User: The target is an Rrf2 family transcriptional regulator from Bacteroidota.

Its sequence: MFSKTCTYAIKIVIHLANRHADGKDRSDLKDITEGIDSPMAFTAKVLQQLTRSGITESTRGRSGGISLSSPLTVSMADVIQAIDGDALMSGCLLGFKECSDSHPCPMHHKYKPIRAQLNTALINTSMNGLASAMATTNSHLKEPSAN

The starting minibinder, 70 residues long: MDDDDDSESQRKEIKALYHELVKLAEKLMKLLIEILDDGDYDEEMIQKILQAIAILQFLIEMLQDAINNS

Predicted structure:
């Protein structure tokens, strides 16, 4: 199941990528929460996971804030791995062996190559590129007309 | 090269990615149907396929919106 945590992690990274493009490398929790229309406590939880995984970094002090560690190179695969990696990634890039051990069904051979193609597509999806494309048309970080 | 050329190049890349992801989602849906029809399935694999499909659907919707509004 695609987690709400992962959905909001993607929205946060797109928001931060847009801020980097605007020359605003730093965001605080309030800015991010407003930008993605998410409860502050939930947003903070997602950010903690992203920071632990090295996707974002948090800098203390007057000029501090939250920013992307690699704003030009972070991929969709990196974000999903940071949030759902344990559930999805066991058997993705690193865990084909574990999948083989725990579920030797007849369809396993058909799934492995599709999963590899999915992982490649996600690795090749730049969050900076996605954010730029969305900024030229319309932002979908908030639910449209969601009030 | 200016910003307008970059926008057209990004649009072409977005369309190519969109079609690639749609193709991949179709493969996963076909595989899921095959597994369910067989009746001999691993619940963990079903959940992983559903997760992969959900990720693809989210990405496809984002790309579709970008394409339709550009």
């Amino acid at each position: 199941m695609f987690s709400k945590t992962c959905t909001y992690a993607i929205k946060i990274v797109i928001h931060l990528a847009n801020r980097h493009a605007d020359g605003k490398d730093r965001s605080d929790l309030k800015d991010i929460t407003e930008g993605i229309d998410s409860p502050m406590a939930f947003t903070a939880k997602v950010l903690q996971q992203l920071t632990r995984s090295g996707i974002t970094e948090s800098t203390r002090g007057r000029s501090g804030g939250i920013s992307l560690s690699s704003p030009l190179t972070v991929s969709m695969a990196d974000v999903i791995q940071a949030i759902d990696g344990d559930a999805l990634m066991s058997g993705c890039l690193l865990g084909f062996k574990e999948c083989s051990d725990s579920h030797p069904c007849p369809m396993h051979h058909k799934y492995k190559p599709i999963r590899a193609q999915l992982n490649t597509a996600l690795i090749n999806t730049s969050m900076n590129g996605l954010a730029s494309a969305m900024a030229t048309t319309n932002s979908h970080l908030k639910e449209p007309s969601a009030n | 090269m200016d910003d307008d050329d970059d926008s057209e190049s990004q649009r072409k890349e977005i369309k190519a990615l969109y079609h690639e992801l749609v193709k991949l989602a179709e493969k996963l849906m076909k595989l899921l149907i095959e597994i369910l029809d067989d009746g001999d399935y691993d619940e963990e694999m079903i959940q992983k396929i559903l997760q992969a499909i959900a990720i693809l659907q989210f990405l496809i919707e984002m790309l579709q919106d970008a394409i339709n509004n550009s």

Where does it sit?

Model: Its two helices cover a mostly helical site. Helix 1 runs along the target from Met107 to Ala133, while helix 2 also reaches Phe2, Ile10, Met76 and Ile80. Every structure and outcome here comes from computational prediction, with nothing measured in an assay.

User: Each candidate mutates the best binder so far, the incumbent. What do L24V, M45L and A66I do?

Model: They are predicted to stabilize the complex, so this candidate becomes the incumbent. On helix 1, Val24 keeps leucine's contacts with the target's Gln117 and Leu118. On helix 2, Leu45 retains target Met107 but gives up Cys105 and Tyr111, while Ile66 reaches Met134 where alanine only grazed Thr137. That added hydrophobic contact may help, though no mutation is tested alone.

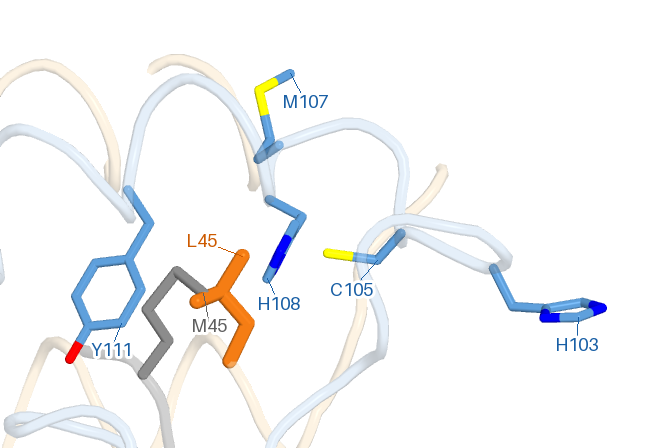
M45L near target Cys105, Met107 and Tyr111, with the old side chain gray, the new one orange and target residues blue. In every panel, a dashed line is a polar contact in that particular model; only those that persist from model to model count as bonds in the text.

User: What about K27V, on helix 1?

Model: It ranks far lower, and the binder can no longer be placed reliably. Lys27 lies against the target's Ile114 and hydrogen-bonds to Gln117. Valine is short and has no polar tip, so it probably cannot do both jobs.

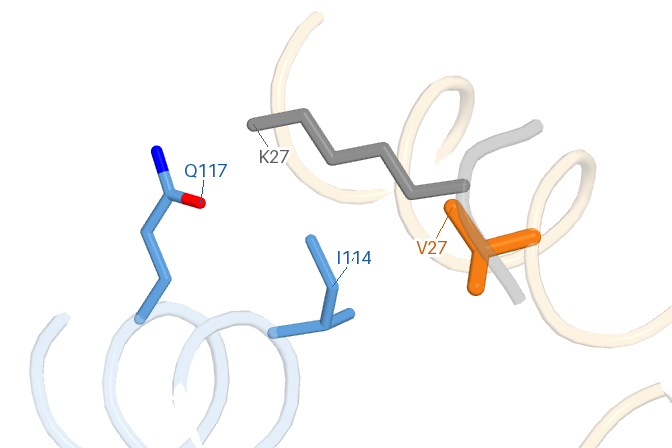
K27V beside target Ile114 and Gln117.

User: And L31P, D42R and I55V together?

Model: Binding is predicted to weaken greatly, with no dependable pose. In the incumbent, Leu31 rests on the target's Lys110 and Tyr111, Ile55 meets Phe2, and Asp42 sits in the loop without a lasting contact. Proline disrupts helices, making it the likeliest culprit, though unproven.

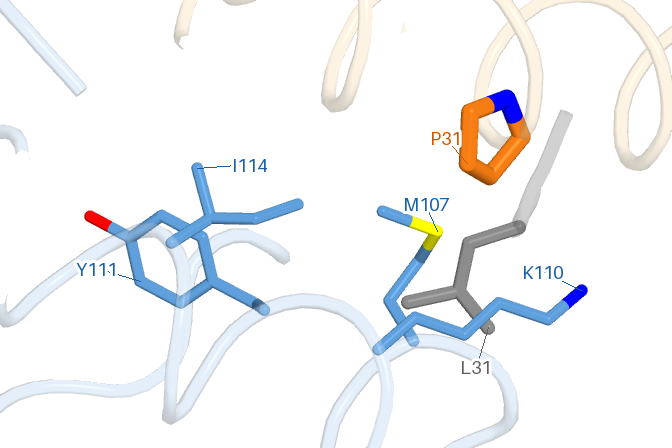
L31P near target Met107, Lys110, Tyr111 and Ile114.

User: How does M62T fare on helix 2?

Model: It ranks lower. Met62 reaches the target's Leu130, whereas threonine holds no consistent contact. Binder Leu45 picks up His108 elsewhere, but the result suggests that position 62 needs a long nonpolar side chain.

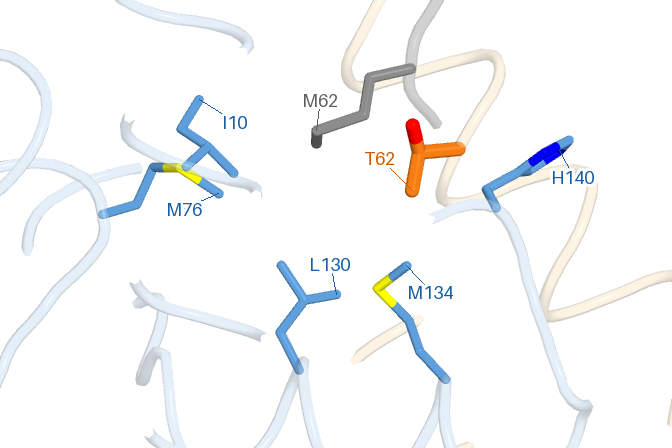
M62T near target Ile10, Leu130 and Met134.

User: What happens with L28W, Q51L and M62D?

Model: They are predicted to destabilize the complex severely, leaving its arrangement uncertain. Leu28 fits against the target's Tyr111 and Ile114, where tryptophan may be too large. Aspartate replaces the methionine touching target Leu130 with a charge, and Gln51 has no stable contact to lose. Either of the first two problems could be responsible.

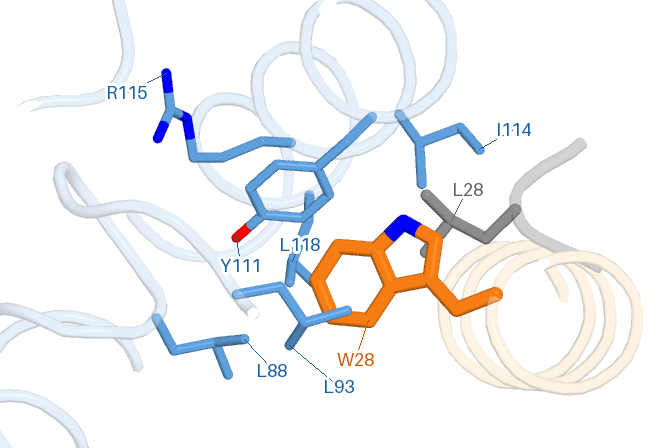
L28W near target Tyr111, Ile114 and Leu118.

User: How about A52G, L56P and S70A?

Model: The candidate ranks lower. The original residues brush the target's Leu88, Leu118 and Thr137, respectively, and their replacements keep none of this. The binder shifts, bringing its Ile49 onto target Leu94. Glycine and proline both tend to loosen helices, so helix 2 may be suffering.

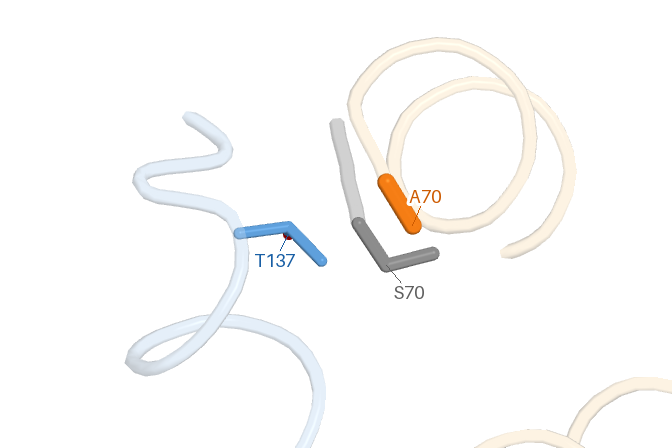
S70A near target Thr137, with the old binder laid onto the new pose.

User: What do D40L, Q51R and L63N give?

Model: This set is predicted to weaken binding. In the loop, Leu40 gains contacts with the target's Pro106 and Met107 that aspartate lacked. Arg51 newly skims Phe2, and Asn63 touches Leu130 as lightly as leucine did. These contacts do not explain the decline.

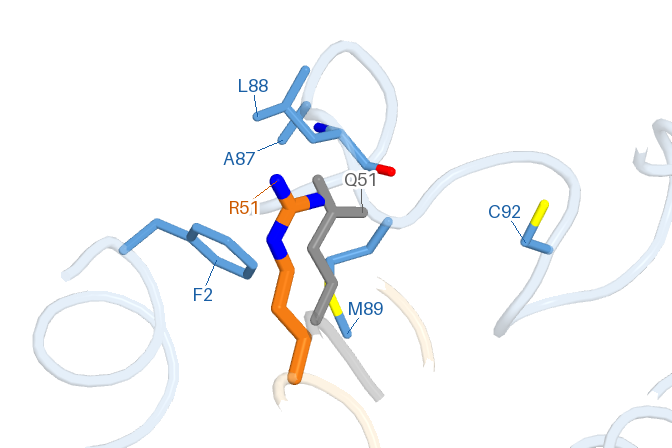
Q51R near target Phe2, Ala87 and Leu88.

User: And A52K, F58L and L59I, all on helix 2?

Model: They rank lower than the incumbent. Lys52 goes well beyond alanine, lying against the target's Ala87, Leu88 and Leu93 and hydrogen-bonding to the Ala87 backbone. However, Leu58 meets Ser3 in place of the phenyl ring's partners, Thr7 and Ile10, and Ile59 trades Met76 for Ile10. Binder Leu31 also loses Tyr111. The lost packing may outweigh the lysine's gains.

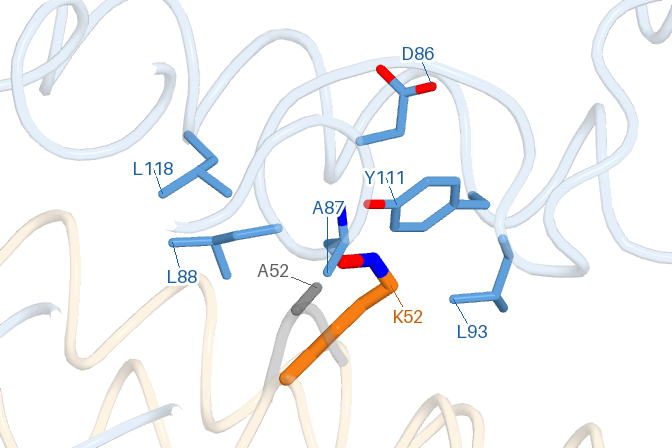
A52K near target Ala87, Leu88 and Leu93.

User: What does L56F do by itself?

Model: It is predicted to destabilize the complex sharply, and no trustworthy pose emerges. Leu56, on helix 2, makes only light contact with the target's Leu118. That need not mean there is spare room, and a rigid ring may crowd the interface or the binder's own core.

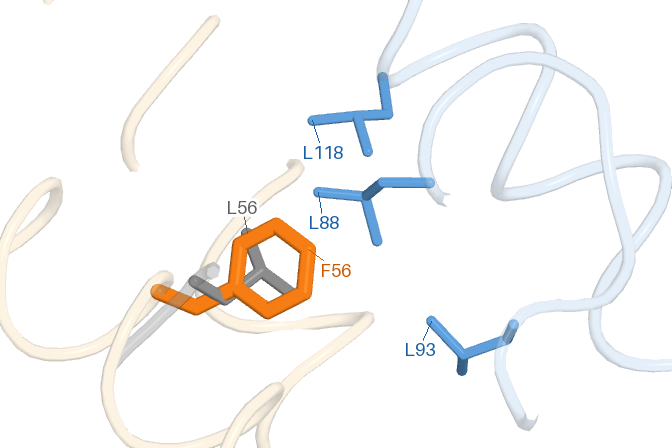
L56F near target Leu88, Leu93 and Leu118.

User: And L59M by itself?

Model: It is predicted to strengthen binding and is carried into the new incumbent. Met59 keeps leucine's contact with the target's Met76 and adds Leu122, probably because its unbranched, flexible chain extends farther into this hydrophobic patch. Elsewhere, binder Lys48 settles on target Leu93, and binder Asp65 hydrogen-bonds to Ser139.

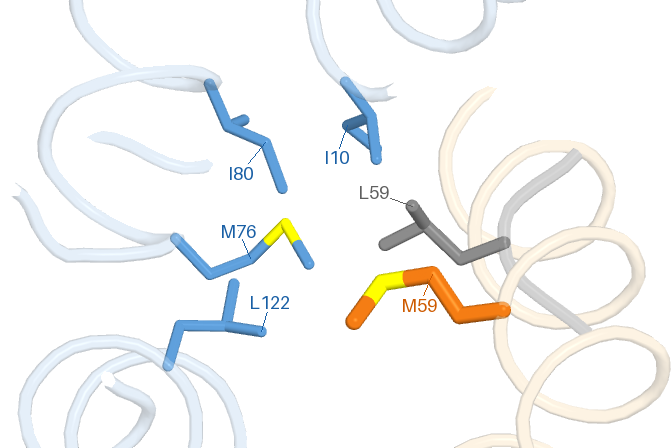
L59M near target Met76, Ile80 and Leu122.

User: What about I35M, I55V and N69K?

Model: That combination ranks lower. Met35 keeps isoleucine's contact with the target's Met107, and Lys69, like asparagine, only skims the region around Thr137. Val55 retains Ser3 but loses Phe2 and Cys6. Binder Leu45 and Ile49 also leave Tyr111, and Leu31 leaves Ile114. Shortening residue 55 plausibly contributes to this looser fit.

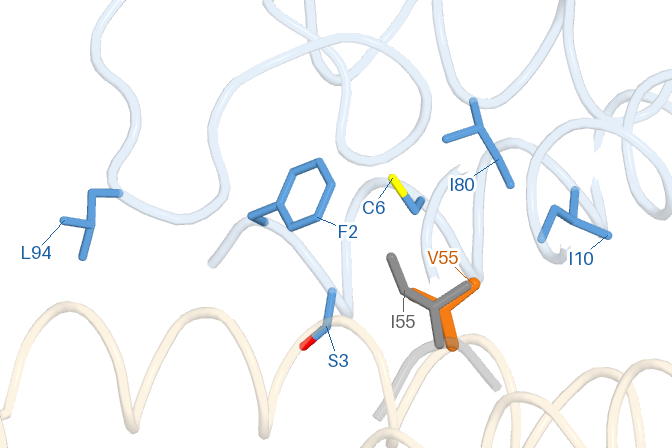
I55V near target Phe2, Ser3 and Cys6.

User: How do E20Y, L31D and L45H fare?

Model: Predicted binding weakens drastically, with no credible placement. Glu20 hydrogen-bonds to the target's Gln117, Leu31 covers Lys110, Tyr111 and Ile114, and Leu45 now lies against Met107 and Tyr111. Putting charged or polar groups on that largely nonpolar surface is probably costly, though the change at 20 may matter too.

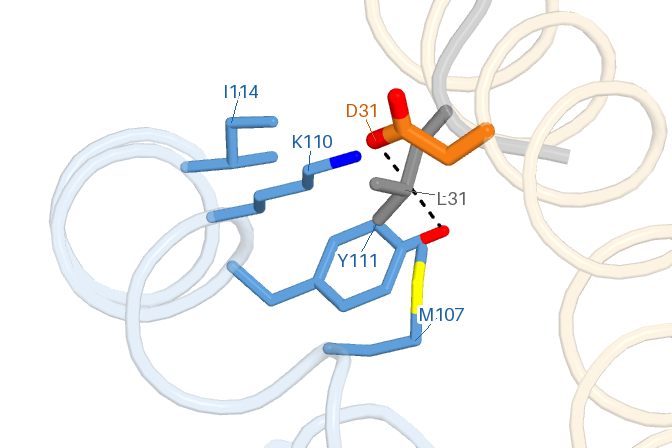
L31D near target Lys110, Tyr111 and Ile114.

User: What about N69Q, at the end of helix 2?

Model: It ranks lower, even though glutamine sits more firmly on the target's Thr137 than asparagine does. Binder Asp65 loses its hydrogen bond to Ser139, and Lys48 moves from target Leu93 to Phe96. Those indirect changes may cancel the local gain.

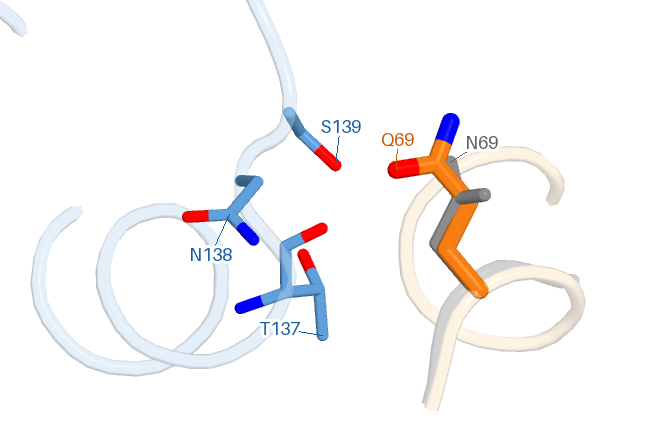
N69Q beside target Thr137, Asn138 and Ser139.

User: And L17Y, on helix 1?

Model: A large destabilization of the complex is predicted, and the pose becomes unreliable. Leu17 sits against the target's Thr125. Tyrosine's longer, rigid ring probably cannot fit the same space.

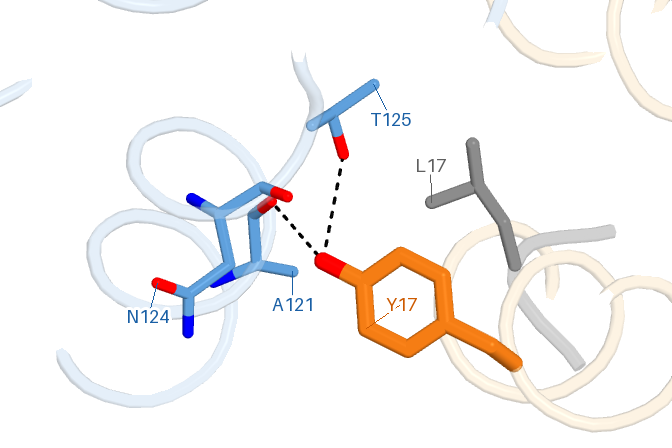
L17Y near target Ala121, Asn124 and Thr125.

User: What do L21I, L31F and D40L do?

Model: Together they rank lower. Ile21 still brushes the target's Ala121 but not Leu118, and Leu40 gains Pro106. Phe31 keeps leucine's partners and adds Leu94 and Met107. Meanwhile, binder Leu28 loses Tyr111, and Leu45 exchanges Met107 and Tyr111 for Leu94. The ring may gain its contacts by displacing its neighbors.

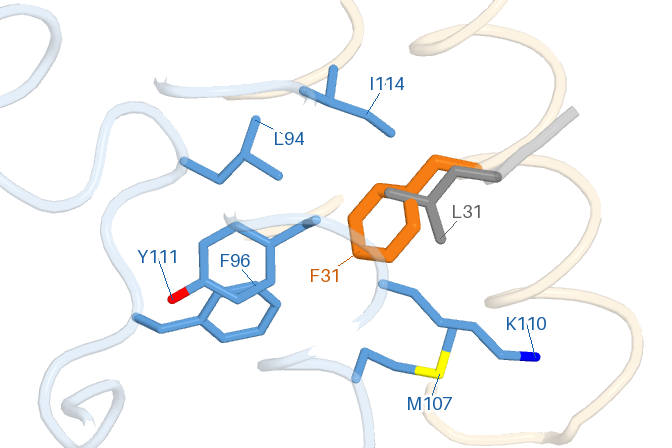
L31F near target Leu94, Met107, Tyr111 and Ile114.

User: And D3L, Q51Y and A52D?

Model: They are predicted to strengthen binding, and the candidate takes over as incumbent. Residue 3 stays clear of the target either way. Where Gln51 now touches the target's Phe2 and Leu93, tyrosine spreads over Met1, Phe2, Asp84 and Leu88, hydrogen-bonding to Asp84. Where Ala52 only grazes Leu93 and Leu94, aspartate forms a salt bridge with Arg115, hydrogen-bonds to Tyr111 and touches Leu118. Binder Ala54 and Phe58 also gain Phe2, though a few contacts fade, including Leu31 with Ile114. The well-matched polar pairs likely help, but the credit cannot be divided.

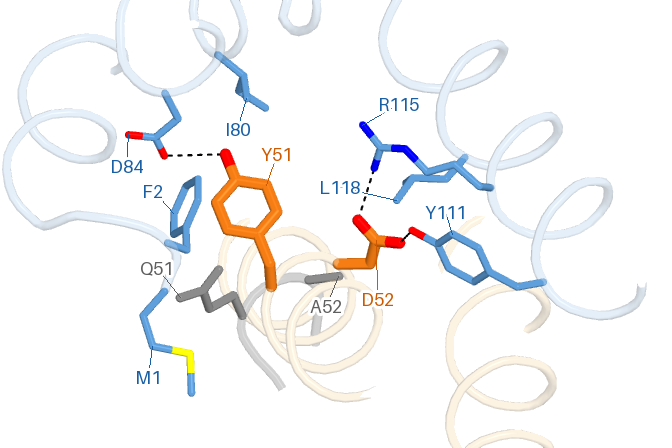
Q51Y and A52D near target Phe2, Asp84, Tyr111 and Arg115.

User: Which design is best overall?

Model: This last incumbent, carrying D3L, L24V, M45L, Q51Y, A52D, L59M and A66I. It ranks far higher than the start, and its interface is predicted with confidence.

Its sequence: MDLDDDSESQRKEIKALYHELVKVAEKLMKLLIEILDDGDYDEELIQKILYDIAILQFMIEMLQDIINNS

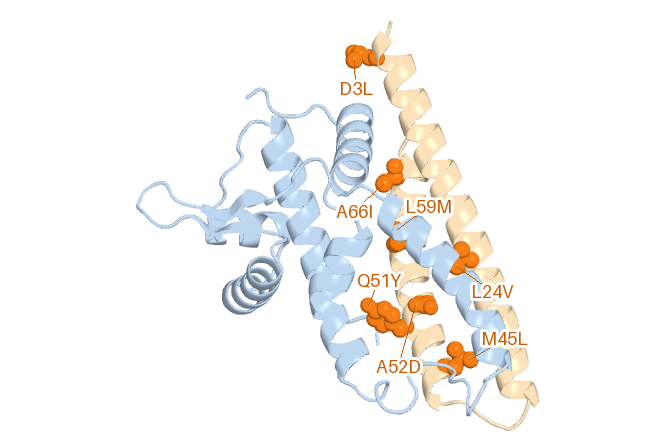
The final complex, with the target pale blue, the binder pale orange and side chains that differ from the start as orange spheres.

User: So what does this target want from a binder?

Model: On helix 1, the predictions favor leucine at 17 against target Thr125, and at 28 and 31 around Tyr111. They favor a long side chain with a polar tip at 27, spanning Ile114 and Gln117.

On helix 2, they favor methionine at 59 for Met76 and Leu122, methionine at 62 for Leu130, leucine at 56 and asparagine at 69. With support only from combined mutations, they also favor Ile55 and Phe58 near the target's N terminus, Ile66 on Met134, and Tyr51 and Asp52 paired with target Asp84 and Arg115.

They disfavor aromatic rings at 17 and 56 and short replacements at 27 and 62. Less certainly, they disfavor proline within the helices and added bulk or charge among the leucines around target Tyr111. New contacts appear most useful when they leave the surrounding packing largely intact.